Engineer: The target is (R)-specific enoyl-CoA hydratase: MSAQSLEVGQKARLSKRFGAAEVAAFAALSEDFNPLHLDPAFAATTAFERPIVHGMLLASLFSGLLGQQLPGKGSIYLGQSLSFKLPVFVGDEVTAEVEVTALREDKPIATLTTRIFTQGGALAVTGEAVVKLP

The starting binder is a nanobody, numbered sequentially along its chain: EVQLVESGGGLVQTGDSLRLSCAASGSPISNYIVAWFRQAPGKQRELVARVGIFGKLKYADFAKVRFTISRDTAKQTVYLQMSSLRPEDTAVYYCAVKALDIDYWGQGTQVTVSS

Structure prediction before any mutation:
Amino acid sequence: MSAQSLEVGQKARLSKRFGAAEVAAFAALSEDFNPLHLDPAFAATTAFERPIVHGMLLASLFSGLLGQQLPGKGSIYLGQSLSFKLPVFVGDEVTAEVEVTALREDKPIATLTTRIFTQGGALAVTGEAVVKLP
Amino acid sequence: EVQLVESGGGLVQTGDSLRLSCAASGSPISNYIVAWFRQAPGKQRELVARVGIFGKLKYADFAKVRFTISRDTAKQTVYLQMSSLRPEDTAVYYCAVKALDIDYWGQGTQVTVSS
Repeated sequence: MSAQSLEVGQKARLSKRFGAAEVAAFAALSEDFNPLHLDPAFAATTAFERPIVHGMLLASLFSGLLGQQLPGKGSIYLGQSLSFKLPVFVGDEVTAEVEVTALREDKPIATLTTRIFTQGGALAVTGEAVVKLP
Repeated sequence: EVQLVESGGGLVQTGDSLRLSCAASGSPISNYIVAWFRQAPGKQRELVARVGIFGKLKYADFAKVRFTISRDTAKQTVYLQMSSLRPEDTAVYYCAVKALDIDYWGQGTQVTVSS
């Protein structure tokens, strides 16, 4: 997608399932070995009952969307705000969405809303990204 | 976002039963840990009972025998059935839902148990 075709209201989506293998790989990369994500016996003692996916792993899908789809190749990630609303359980499929909300006229900079929806369609992660266009 | 409205409180006598209801609107309550809390005058708010997302129950010691929490996700309603009520159960009872430390609370319903 060229910068000339970028418009407020454009969206891109990506769906992905995070299983135990993906969560373990992220724990190794991030150094976040919290047993809430990794240990079913530990999670069973909590009110969640089952392991939950790292919030930051869920948010990593925004990097994929921004870098591959909208705005796409060559984009530079400048900033991100995040709020975590609901747990996502290991093994569930999520849908990530980005939506262009603002385009600066004086610089090649876009603002996008960034959201993750649970397998049931409820909002699990919300936030805002700022990117430099290619 | 979830909005919660409690009902069913009132003045009862020692030994009576009372059923509290909590009507939820907005996001489905099946996405949340649902709970009842209570707060007596001059005391801190304390857990009465909760139901986890997959149905795991937890009760405070004072409630374990006498109170039952349940939910009806089709009706978007959480219940607290209270029996063998005592004057020390007098409190404002709050419905709550929780996800990742984000709490949504009802306005509370007063339960008063006379001797």

Analyst: None of these binders has been made or tested, so every structure and binding effect here is a prediction.

Engineer: The first round changes the binder's N to V at position 31 in CDR1 and F to V at position 54 in CDR2. What happens?

Analyst: The pair is predicted to diminish binding sharply. In the parent, N31 rests on target L86, while F54 lies against target E49, R50 and F89. Valine may be too short to replace that ring, but the variant has no reliable pose to show which substitution matters.

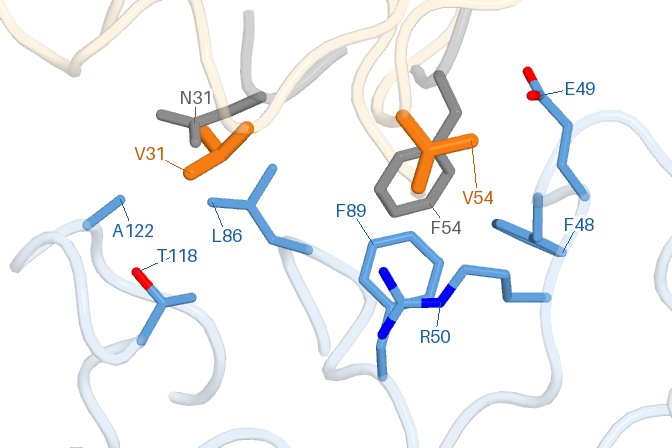
F54V and N31V near target E49, R50, L86 and F89, with old side chains gray, new ones orange and target residues blue. In every panel, a dashed line is a polar contact in that particular model; the text goes by what most predictions agree on, which may be fewer bonds.

Engineer: What about F to G at position 54, with I to D at position 102 in CDR3?

Analyst: Predicted binding is reduced. Glycine keeps the backbone hydrogen bond to target E49 but gives up all the ring's packing. The binder's I102 leaned on target K85, whereas aspartate finds no lasting partner. Hydrogen bonds from binder I53 to target E49 and binder K56 to target A44 also disappear.

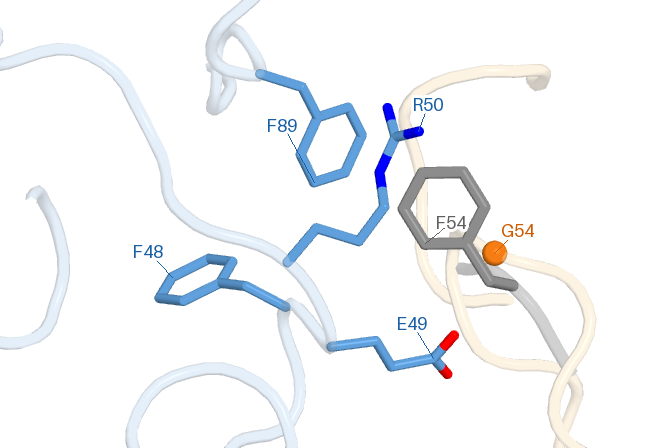
F54G beside target F48, E49, R50 and F89.

Engineer: And Y to R at position 32 in CDR1, with F to W at position 54 and K to N at position 56 in CDR2?

Analyst: This is a much poorer predicted binder, with no dependable pose. The parent's Y32 covers target L86, and its K56 hydrogen-bonds to the backbone of target A44. Arginine may suit a leucine surface badly, asparagine may fall short, or tryptophan may be too bulky; their effects can't be separated.

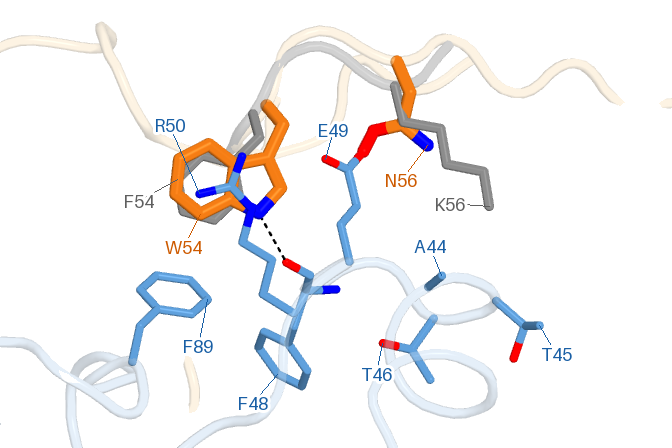
F54W and K56N with target A44, E49, R50 and F89.

Engineer: How about F to H at position 54 and L to M at position 100 in CDR3?

Analyst: The variant is predicted to bind worse. Histidine keeps the ring's partners and adds hydrogen bonds to target F48 and E49. Methionine, like leucine, nestles among target F48 and F84 through P87, and adds a backbone hydrogen bond to target K85. Binder I53 loses its bond to target E49, but overall the contacts don't explain the decline.

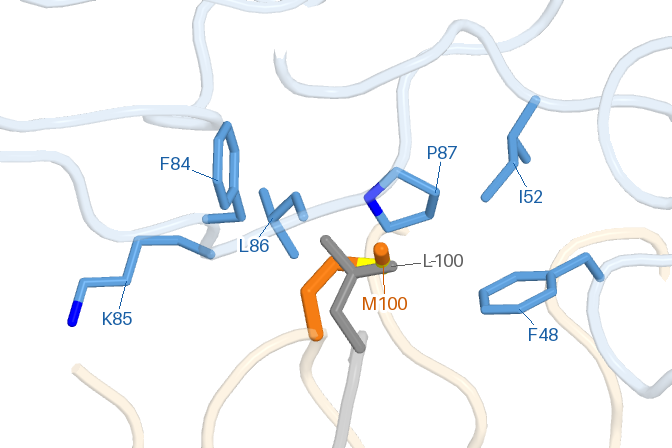
L100M among target F48, F84, K85, L86 and P87.

Engineer: What comes of F to E at position 54 and K to R at position 56?

Analyst: They are predicted to diminish binding. Glutamate forms a salt bridge with target R50 but loses phenylalanine's packing and backbone hydrogen bond. Arginine still touches target E49, without lysine's hydrogen bonds to it and to target A44. An exposed charge pair probably cannot repay those losses.

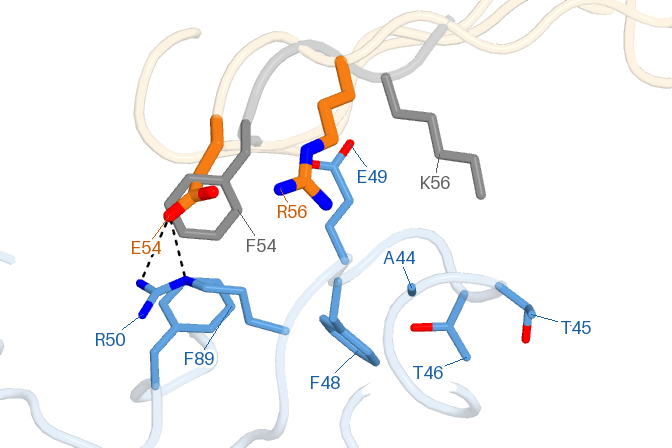
F54E and K56R near target A44, E49, R50 and F89.

Engineer: Suppose we take I to F at position 33 in CDR1 and F to I at position 54?

Analyst: Predicted binding is greatly reduced, and no trustworthy pose emerges. The parent's I33 sits against target A47, where a ring might crowd the fit. Isoleucine at 54 stays hydrophobic but lacks the flat face that lay against target R50 and F89. Either could be responsible.

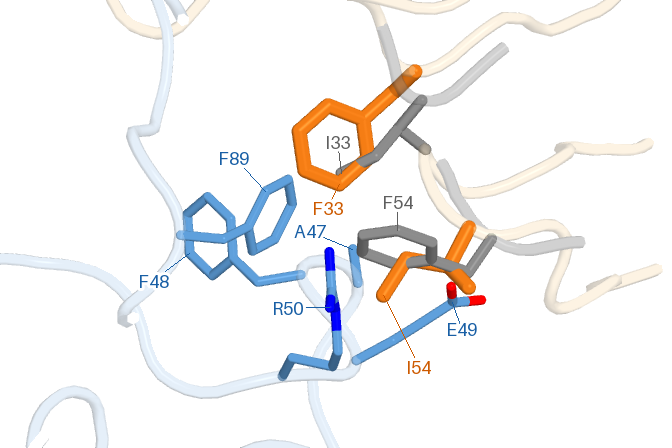
F54I and I33F beside target A47, E49, R50 and F89.

Engineer: What about R to Y at position 50 and I to W at position 53, both in CDR2?

Analyst: This design is predicted to bind more tightly and becomes the parent. The binder's R50 only grazed target A47, whereas tyrosine packs against it. Tryptophan keeps isoleucine's contacts with target E49 and F89, reaches target F48 and P87, and gains a backbone hydrogen bond to target A47. Fuller coverage of this nonpolar patch plausibly helps, though the credit belongs to the pair.

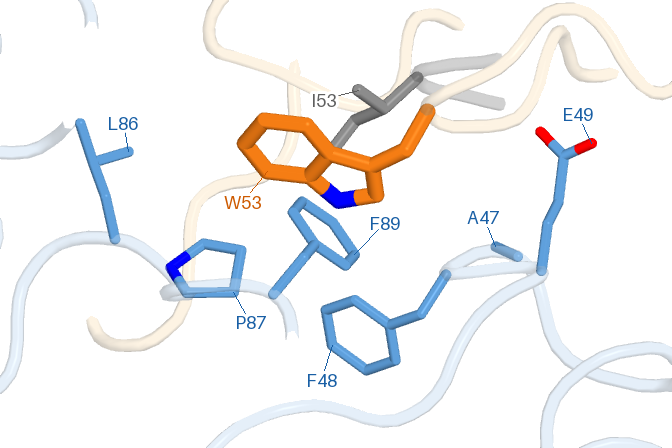
I53W with target A47, F48, E49, P87 and F89.

Engineer: From there, Y to E at position 50 and G to I at position 52 in CDR2?

Analyst: The result is predicted to bind far more weakly. Glutamate loses tyrosine's hold on target A47, and isoleucine, like glycine, only brushes target A47 and E49. Binder W53 loses both backbone hydrogen bonds and binder I33 leaves target A47, suggesting that bulk at 52 may displace the loop.

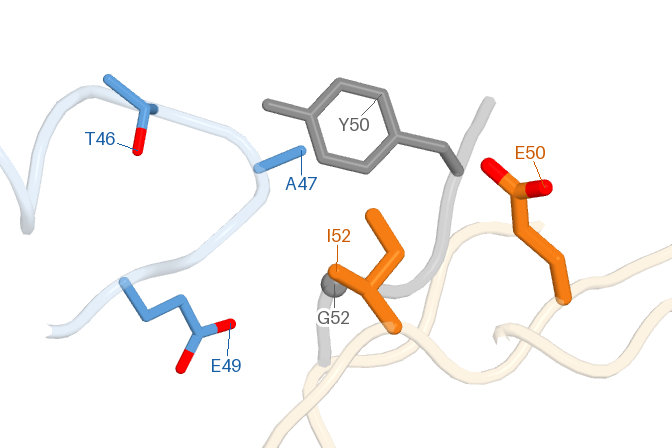
G52I and Y50E near target T46, A47 and E49.

Engineer: And G to L at position 52 with W to D at position 53?

Analyst: That makes a far poorer predicted binder, whose placement is uncertain. Aspartate puts a charge where tryptophan met the nonpolar target residues F48, P87 and F89. Leucine may also need room that glycine never did.

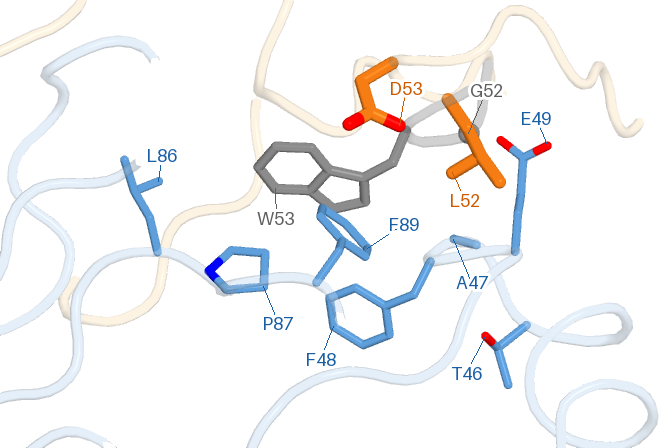
W53D and G52L, laid onto the parent's pose, near target A47, F48, P87 and F89.

Engineer: How does the binder fare with I to M at position 33, G to K at position 55 in CDR2, and D to W at position 101 in CDR3?

Analyst: It is predicted to bind worse. Methionine still meets target A47, and lysine keeps glycine's backbone hydrogen bond to target E49. Tryptophan lies on target S83 and K85 but forfeits aspartate's salt bridge to that lysine. This may contribute, although the other substitutions could carry hidden costs.

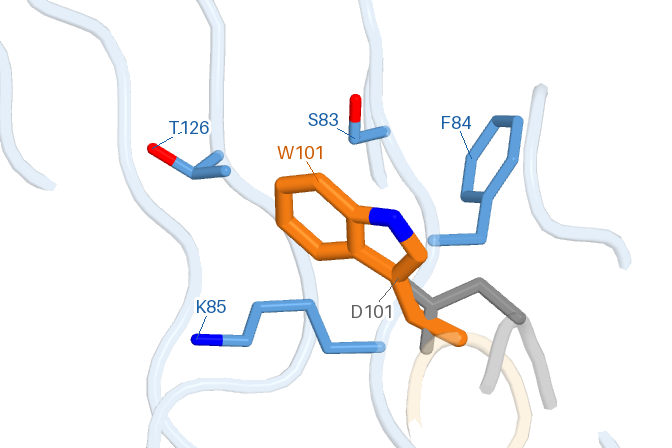
D101W beside target S83, F84 and K85.

Engineer: What about N to S at position 31, G to R at position 52 and F to Y at position 54?

Analyst: Predicted binding is severely reduced. Serine trades faint contacts for a hydrogen bond to target T118, and arginine bonds to target A47 and forms a salt bridge with target E49. Yet tyrosine loses phenylalanine's contacts with target E49, while binder I33, Y50 and W53 all lose contacts with target A47. Again, a side chain at 52 may push its neighbors away.

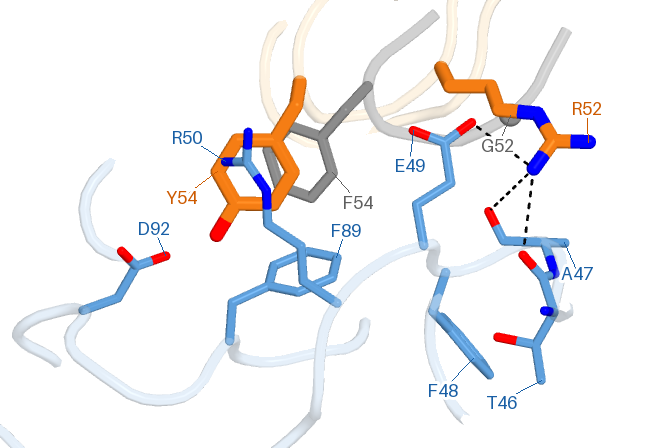
F54Y and G52R with target A47, E49, R50 and F89.

Engineer: And Y back to R at position 50, with D to M at position 101?

Analyst: Together they are predicted to diminish binding greatly. Arginine still packs against target A47, while methionine only skims target S83 and F84, abandoning aspartate's packing and salt bridge with target K85. That loss may matter, but the contacts hardly account for so large a drop.

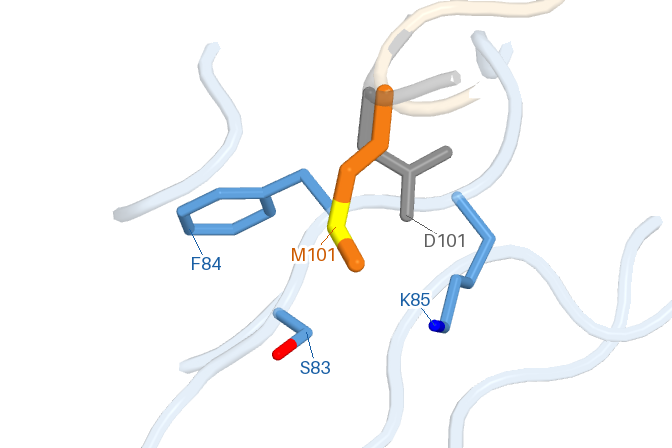
D101M near target S83, F84 and K85.

Engineer: What follows from W to M at position 53 and A to G at position 99 in CDR3?

Analyst: Predicted binding is improved, and both are carried forward. Methionine preserves tryptophan's packing on target F48, P87 and F89 and both backbone hydrogen bonds. Glycine, like alanine, touches the target only lightly, while binder I33 now reaches target F48. Smaller residues may let the loops settle better. Binder D101 loses its salt bridge to target K85, so that bridge appears dispensable here.

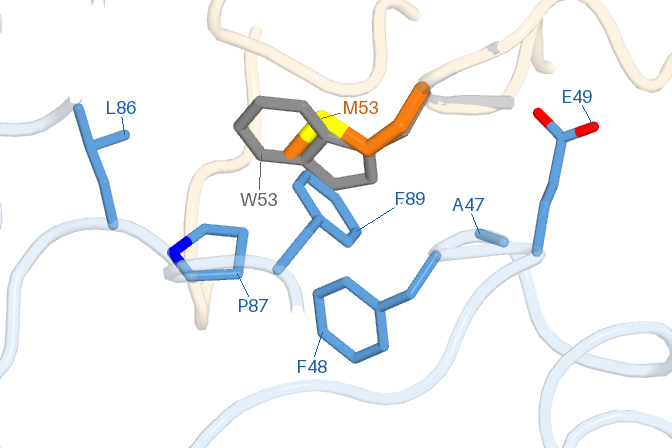
W53M among target A47, F48, E49, P87 and F89.

Engineer: Within CDR3, what about K to F at position 98, I to E at position 102 and D to E at position 103?

Analyst: These are predicted to boost binding, giving a new parent. Position 98 has no stable target contact before or after, and 103 loses a glancing one with target K85. However, E102 packs on that lysine, which isoleucine no longer reached. Binder D101 regains its salt bridge and adds a backbone hydrogen bond to target F84. A more acidic loop may suit target K85, though no substitution is tested alone.

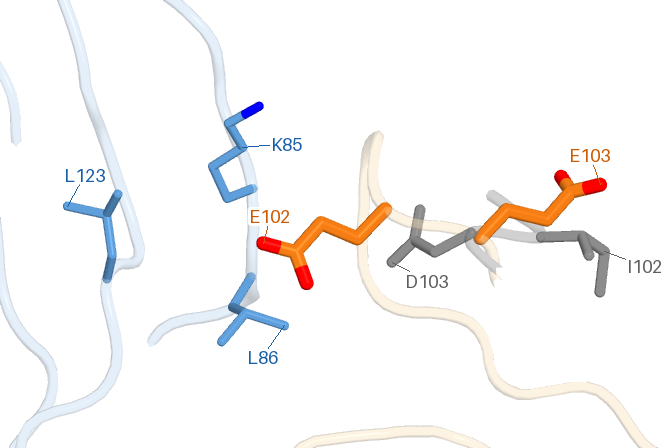
I102E and D103E near target K85 and L86, with the old binder laid onto the new pose.

Engineer: And F to T at position 54 with G to K at position 55?

Analyst: The variant is predicted to bind much more weakly. Both positions keep their backbone hydrogen bonds to target E49, and threonine adds another, but the ring's packing is gone. Binder K56 also loses its bonds to the backbone of target A44 and T45. A small polar group seems a poor replacement for that broad surface.

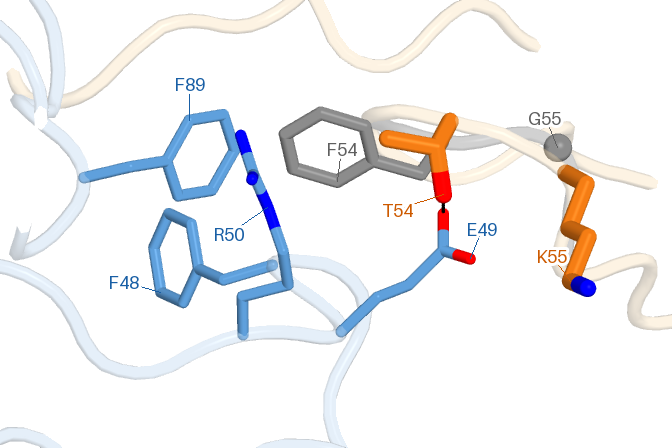
F54T and G55K beside target F48, E49, R50 and F89.

Engineer: Which design is best overall?

Analyst: The one combining binder Y50, M53, F98, G99, E102 and E103. It is predicted to bind far better than the start, with a confidently modelled interface: EVQLVESGGGLVQTGDSLRLSCAASGSPISNYIVAWFRQAPGKQRELVAYVGMFGKLKYADFAKVRFTISRDTAKQTVYLQMSSLRPEDTAVYYCAVFGLDEEYWGQGTQVTVSS

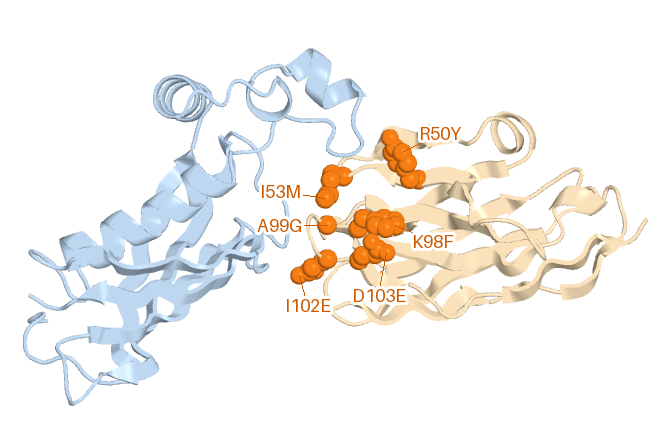
The final complex, with the target pale blue, the binder pale orange and side chains that differ from the start as orange spheres.

Engineer: What does this target want from a binder?

Analyst: The predictions favor nonpolar coverage of its loops, anchored by backbone hydrogen bonds. On the binder, that means I33 and Y50 against target A47, Y32 on target L86, and methionine or tryptophan at 53 against target F48, P87 and F89. Binder positions 53 through 56 hydrogen-bond to target E49, with F54 covering target R50 and F89 and K56 reaching target A44 and T45. In CDR3, hydrophobic L100 sits among target F48 and F84 through P87, while acidic D101 and E102 meet target K85.

The predictions disfavor replacing binder F54, G52 or G55, or putting acidic residues at 50 or 53, although each was tried only alongside other substitutions. Added hydrogen bonds and salt bridges do not rescue predicted binding when the surrounding packing is lost.